Side-chain choices in a minibinder against a Stage 0 sporulation protein A homolog

The site on this target, a Stage 0 sporulation protein A homolog from Bacillota, poses a problem of mixed chemistry. Its helices and loops place nonpolar side chains among charged ones, so a binder that covers the first must also accommodate the second. The binder here is an 88-residue minibinder. All structures and binding effects described are computed predictions, and none has been measured.

Target sequence, possibly a single domain: MSTILLVEDNPHIMKINSSCLSMEDYSVLEAADAAQCRYMLSNNDVDLVILDIMLPDGDGISLCREIKAKYDIPILFLSALSENDDIITALRAGGDDYLPKPYDIQVLIARVEARLRSVRKDKRYISFGRLRLDTVSMAAYFADNDLLTTQKEFSILLMLARNIGSTVPKAELYENVWGLPYSDNANALFTAVSRLNKKLDDNKADVTITYERGKGYALESI

Starting design: RAYGSVGGYDLTISAYSLSTSDEVNPLDFNQRDILAIIENMLNGINSYDSDEYRLVYARRKGTKLFFSILDKKSGIDYLFLVDARRNQ

In silico complex, binder last:
């Protein structure tokens, strides 16, 4: 489920847009000003920001620059100002799309879907060192060589690659990859990691999976 | 907002102009048409086209109905939020 942050100070526009997006099964967060927007972004995983250019505590274009400096989140502007210079200014600030007011509800929905589709394309590959994970084909590559991972092996790599700089407890890793409660079945996880590390070693990879007793597994550079 | 009933449901209705974003009085609309749209949606029919209005967008989620109409005379789109609860 995708999470959308609406940044809008007009309560009627907020109600319209929030109701519309919720009816399309998005998770909707609301911010009435720039301060609330910053709070929501720092406390939530947001997939798309819908941002009014006119805000009571600042301008949305300046806020867009701030967001883009800190997050990789698409921004859809809403603007009552439909002059070409306003459009150009918003896009140069890093906006990914804009929608002039008044707008058709179906156009709002279509632009949201398009921006979320672009986000998913941008996240198709996850890389660490020369390891590359294709989340669409579910295939792992090192230096363009297919590692020929099983589904479990790929899922292990994917979870560790999403948690670089941290260890993943073995119970958490097992439960997420196997979908079963962790028990005394540690041998399946240990065996899969051993096979993965062999595939990495055979390809002379610059990464390896490490285990720290009492903490768990991590994907690390050599 | 306004209250009404149709087909064994009690209704709470809010309406907004999509041109101005202002809330408008649902009672200022042709009630036969609005209630017909609501009853159609409660029966799974998401289309409506009369002399006055065309249904543009319609969604139902549980007790909530969300639809927009084009007022053919003014060219203005209006949004309706409806909470429809089965009366006992």

The binder faces the target mainly with its strands. Its Y16, L18, Y57, F66 and L79 cover a nonpolar surface that includes target I16, C20, M23, I105 and I109, while its R59 and K61 pair with target E24 and D25. Each mutant is made from the working design, the best so far, and compared with it.

S19D puts an acid in a binder loop, where serine only grazes target P102. Benchmarked against the working design, the mutant ranks lower for predicted binding and is set aside. It has no reliable pose, but a carboxylate may be poorly suited to the neighborhood of a nonpolar proline ring.

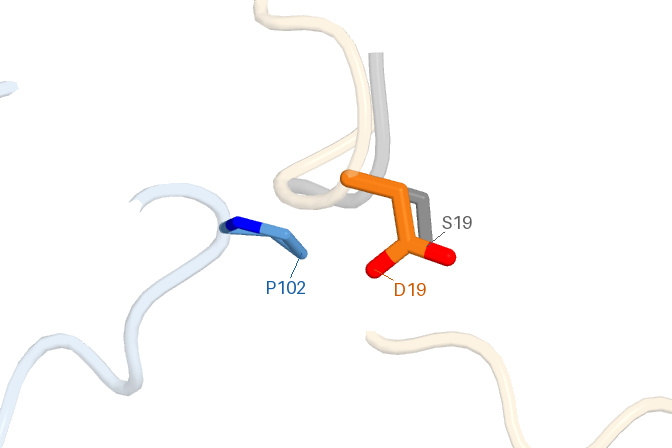
Binder S19D near target P102, overlaid on the working design's pose, with the old side chain gray, the new one orange and the target blue. Only one of the repeated predictions is pictured each time, with dashes for its possible hydrogen bonds; the text counts only contacts that most of the models share.

L79I/L81Y changes two leucines in the binder's fifth strand, which rest against target I16 and K15 respectively. Once both replacements are made, the predicted interaction is undermined, and the leucines stay. The new contacts are uncertain. Either the branching of isoleucine or the bulk of tyrosine could disturb the fit.

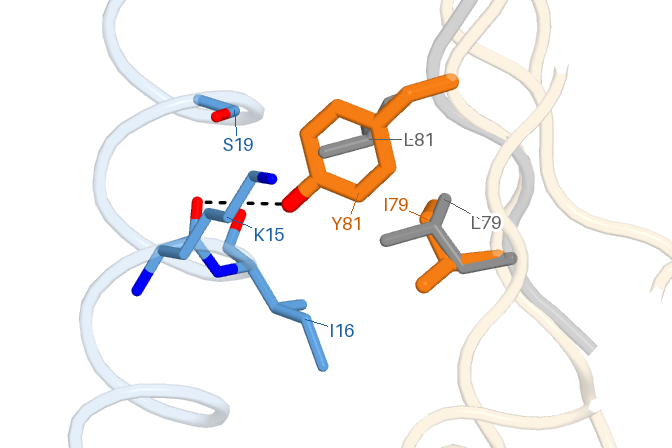
Binder L79I/L81Y with target K15, I16 and S19.

Y57L replaces a third-strand tyrosine that hydrogen-bonds to target E24 and lies against target I105, Q106 and I109. It leaves the design a weaker binder in the prediction and is dropped. No dependable pose emerges, though leucine plausibly lacks the reach and flat surface to span these residues.

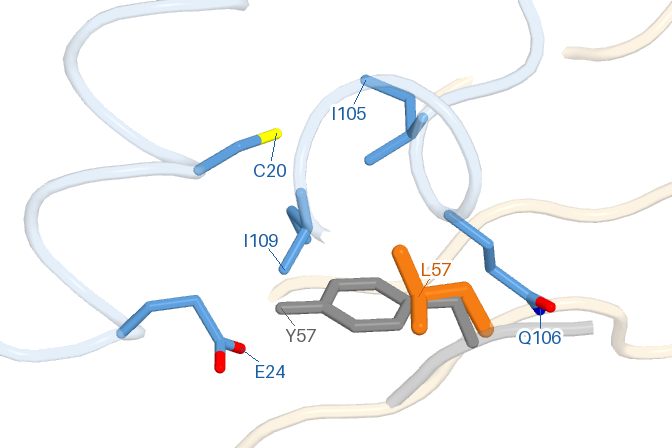
Binder Y57L with target C20, E24, I105, Q106 and I109.

E23Y replaces a binder loop glutamate at the fringe of target H12. It is expected to leave affinity intact, and is not carried forward. Tyrosine likewise only brushes the histidine, suggesting that the position is too peripheral for a ring to add much.

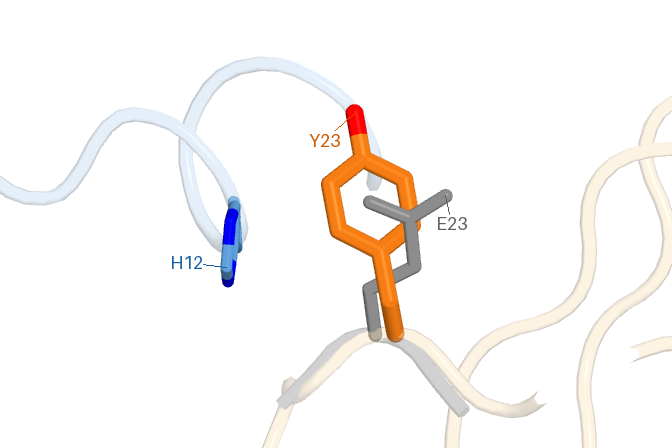
Binder E23Y with target H12.

L81Q puts an amide in place of the binder leucine lying against target K15. Predicted binding strength seems lower than for the working design, so leucine remains. The mutant cannot be placed with confidence. Lysine has a long hydrocarbon stem, which probably favors a nonpolar neighbor.

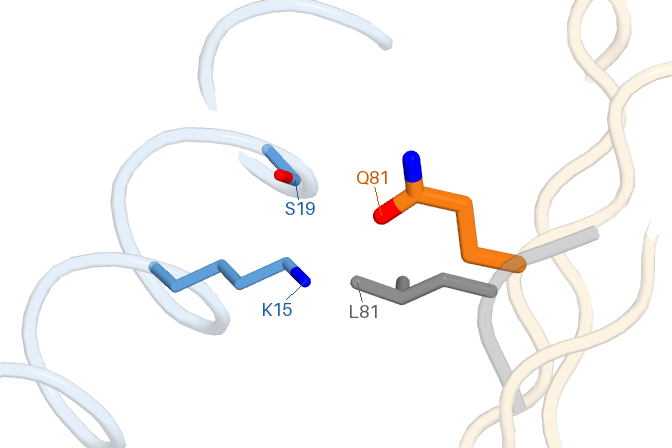
Binder L81Q with target K15 and S19.

R60V removes a third-strand arginine that has marginal contact with target M23. By prediction, the mutant should bind just as the working design does, and it is not adopted. Valine makes equally little contact. Side chains alternate faces along a strand, so this one probably points away while binder R59 and K61 engage the target.

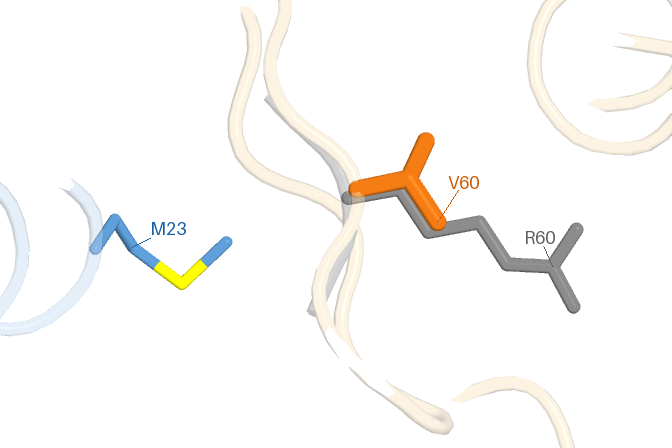
Binder R60V with target M23.

S19M/Y57H changes both the binder serine near target P102 and the tyrosine spanning target E24, I105, Q106 and I109. Against the working design, the pair ranks lower for computed binding and is discarded. There is no trustworthy pose to inspect. Losing the tyrosine is a plausible cause, given Y57L, but the methionine's effect cannot be separated.

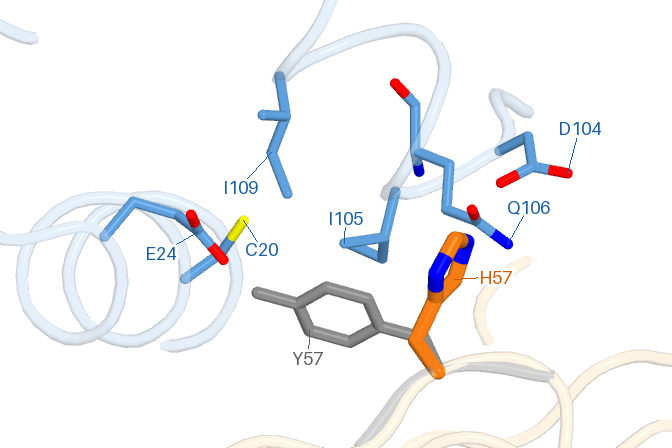
Binder Y57H overlaid on the working design's pose, with target residues including E24, I105, Q106 and I109.

R60I/K61M replaces the binder's peripheral arginine and the lysine beside it. That lysine forms a salt bridge with target D25, hydrogen-bonds to the backbone of target S22 and leans on target M23. With both replacements made, the modelled interaction is weakened, and neither is kept. The pose is unresolved. Since R60V is tolerated, suspicion falls on K61M, because methionine can supply neither the charge nor the hydrogen-bond donor.

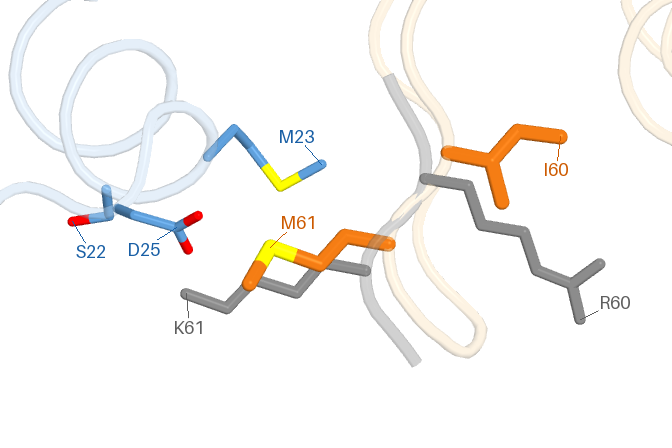
Binder R60I/K61M with target S22, M23 and D25.

S19T/R54D alters the binder serine next to target P102 and a third-strand arginine with no persistent target contact. The pair leaves a weaker predicted binder and is set aside. No reliable pose is available, and the original contacts do not explain the loss.

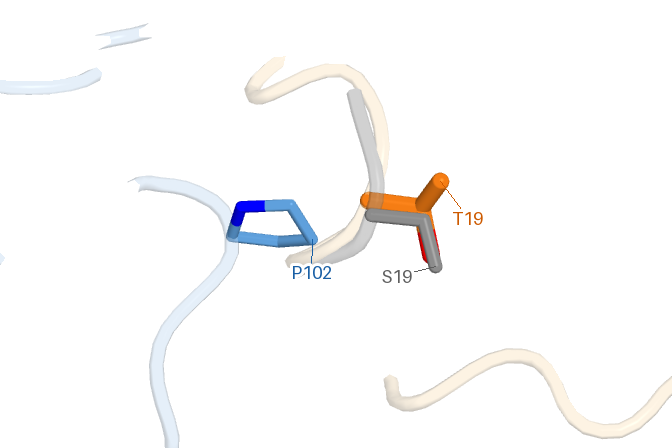
Binder S19T with target P102.

Y16W enlarges a second-strand ring that sits on target H12 and I16. This replacement is expected to lower affinity, so tyrosine stays. Where the tryptophan would settle is uncertain, but its fused rings may be too large for the space.

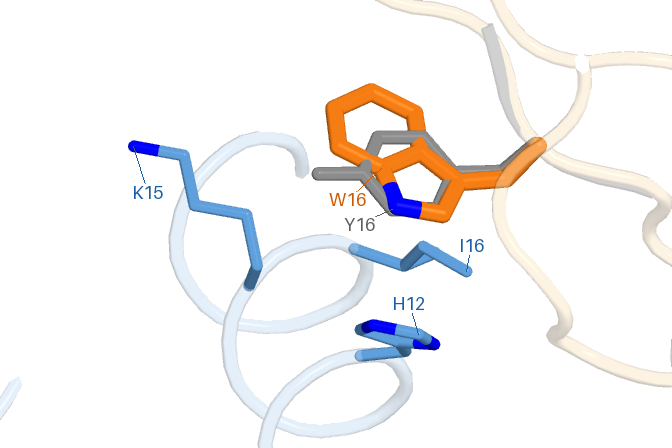
Binder Y16W overlaid on the working design's pose, with target H12, K15 and I16.

S14E/D77K changes a second-strand serine with no lasting target contact and a fifth-strand aspartate close to target D104. Predicted binding strength seems far higher than for the working design, and both replacements are carried forward. Binder K77 forms a salt bridge with target D104, while binder E14 just reaches target K15. Turning a repulsion into an attraction is the likeliest explanation, although neither replacement is tested alone.

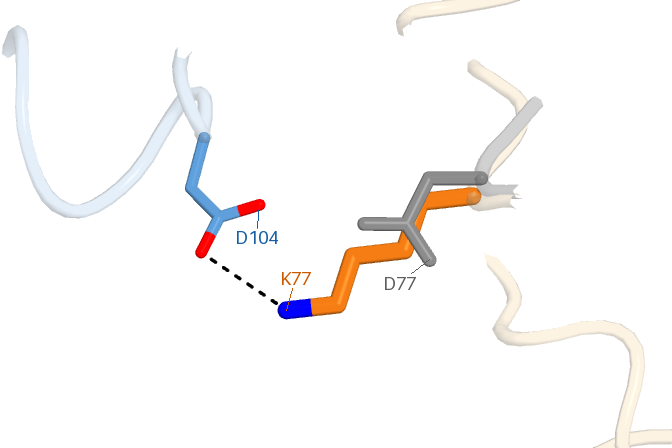
Binder D77K with target D104.

R59N shortens a third-strand arginine that lies on target M23 and forms a salt bridge with target E24. The mutant is predicted to bind about as avidly as the working design, which keeps its arginine. Asparagine holds the contact with target M23 and hydrogen-bonds to both that residue's backbone and target E24. These bonds may compensate for the lost charge pair.

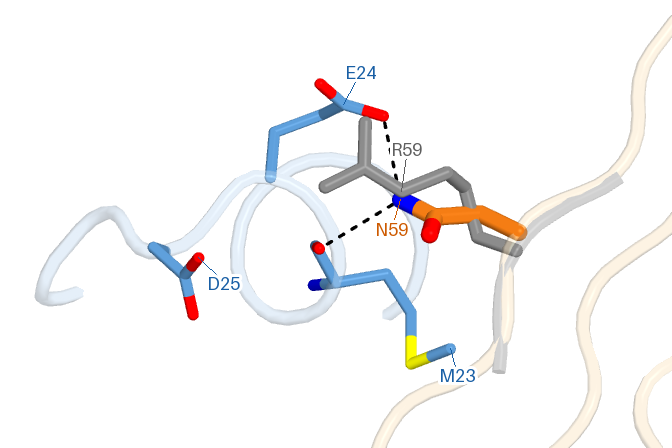
Binder R59N with target M23, E24 and D25.

S19L puts a nonpolar side chain on the binder loop where serine skims target P102. Benchmarked against the working design, it ranks higher for predicted binding and joins S14E/D77K. Leucine still makes only slight contact with the proline, and binder L81 loses a contact with target S19, so the contacts do not explain the gain. A preference for nonpolar character would fit the loss with S19D, while methionine and threonine appear only alongside other replacements.

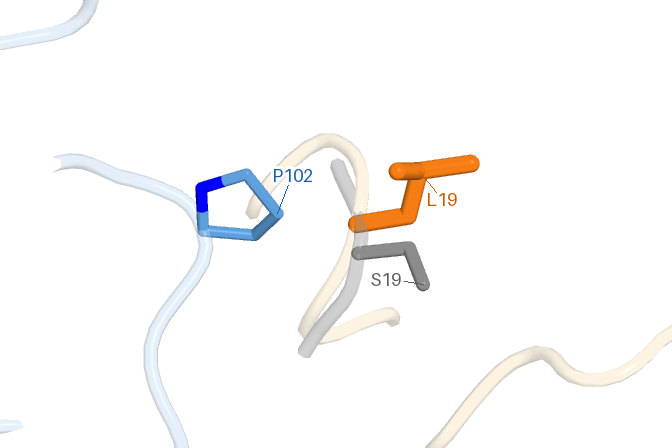
Binder S19L with target P102.

L81D places an acid where the binder leucine rests on target K15. Once it is made, the predicted interaction is severely undermined, and the replacement is rejected. Aspartate scarcely reaches target K15 and S19, and a new salt bridge between binder E14 and target K15 does not rescue it. As with L81Q, losing nonpolar cover probably matters, here even with an opposite charge nearby.

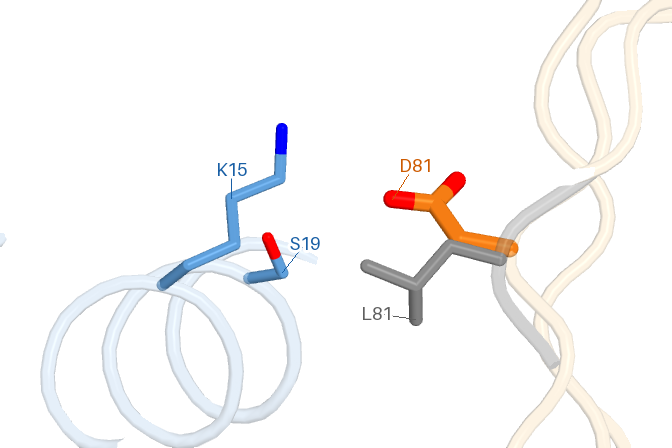
Binder L81D with target K15 and S19.

F66A removes a fourth-strand ring that contacts target S19, C20 and M23. It leaves the design a stronger predicted binder and is kept. Alanine retains only the contact with target M23. Elsewhere, binder R59 gains a hydrogen bond to that methionine's backbone, binder L81 regains target S19, and binder Y57 loses its hydrogen bond to target E24. The smaller side chain may let the sheet settle more comfortably against the helix.

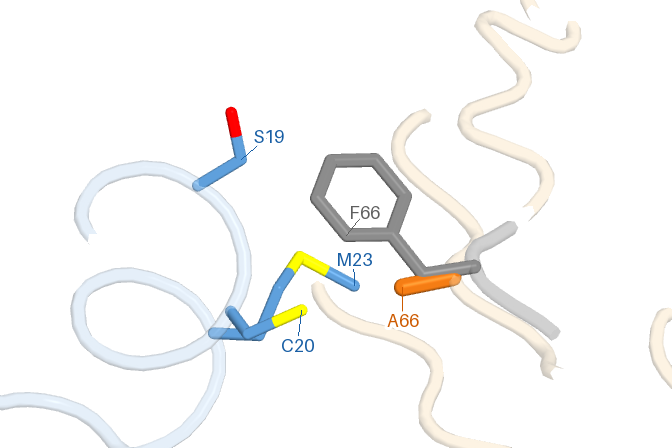
Binder F66A with target S19, C20 and M23.

The best design overall is S14E/S19L/F66A/D77K. It ranks far above the start for predicted binding, and its interface is modelled with confidence.

Final design: RAYGSVGGYDLTIEAYSLLTSDEVNPLDFNQRDILAIIENMLNGINSYDSDEYRLVYARRKGTKLAFSILDKKSGIKYLFLVDARRNQ

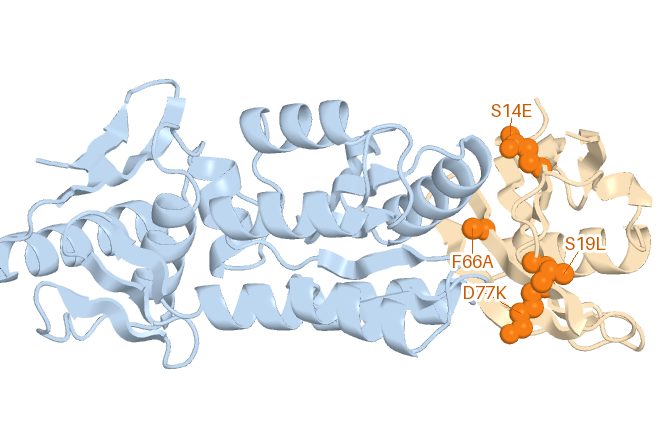
The final complex, with the target pale blue, the binder pale orange and the side chains that differ from the start as orange spheres.

The predictions favor a binder that covers this target's nonpolar surface with side chains of carefully matched size. Binder Y16 lies over target H12, K15 and I16, and binder Y57 over target I105 and I109, where its ring may matter more than its hydrogen bond. Binder L18 and L79 flank target I16, and binder L81 covers target K15 and S19. Alanine is preferred to phenylalanine at binder position 66, facing target M23, and leucine to serine at binder position 19.

Around that surface, the predictions favor partners for the target's acids: binder K77 for target D104 and binder K61 for target D25, both inferred from paired replacements, and arginine or asparagine at binder position 59 for target E24. Binder positions 23 and 60 tolerate the single replacements tried. The choices to avoid in the binder are aspartate at 19 and probably at 77, a polar or acidic residue at 81, tryptophan at 16 and a smaller side chain at 57.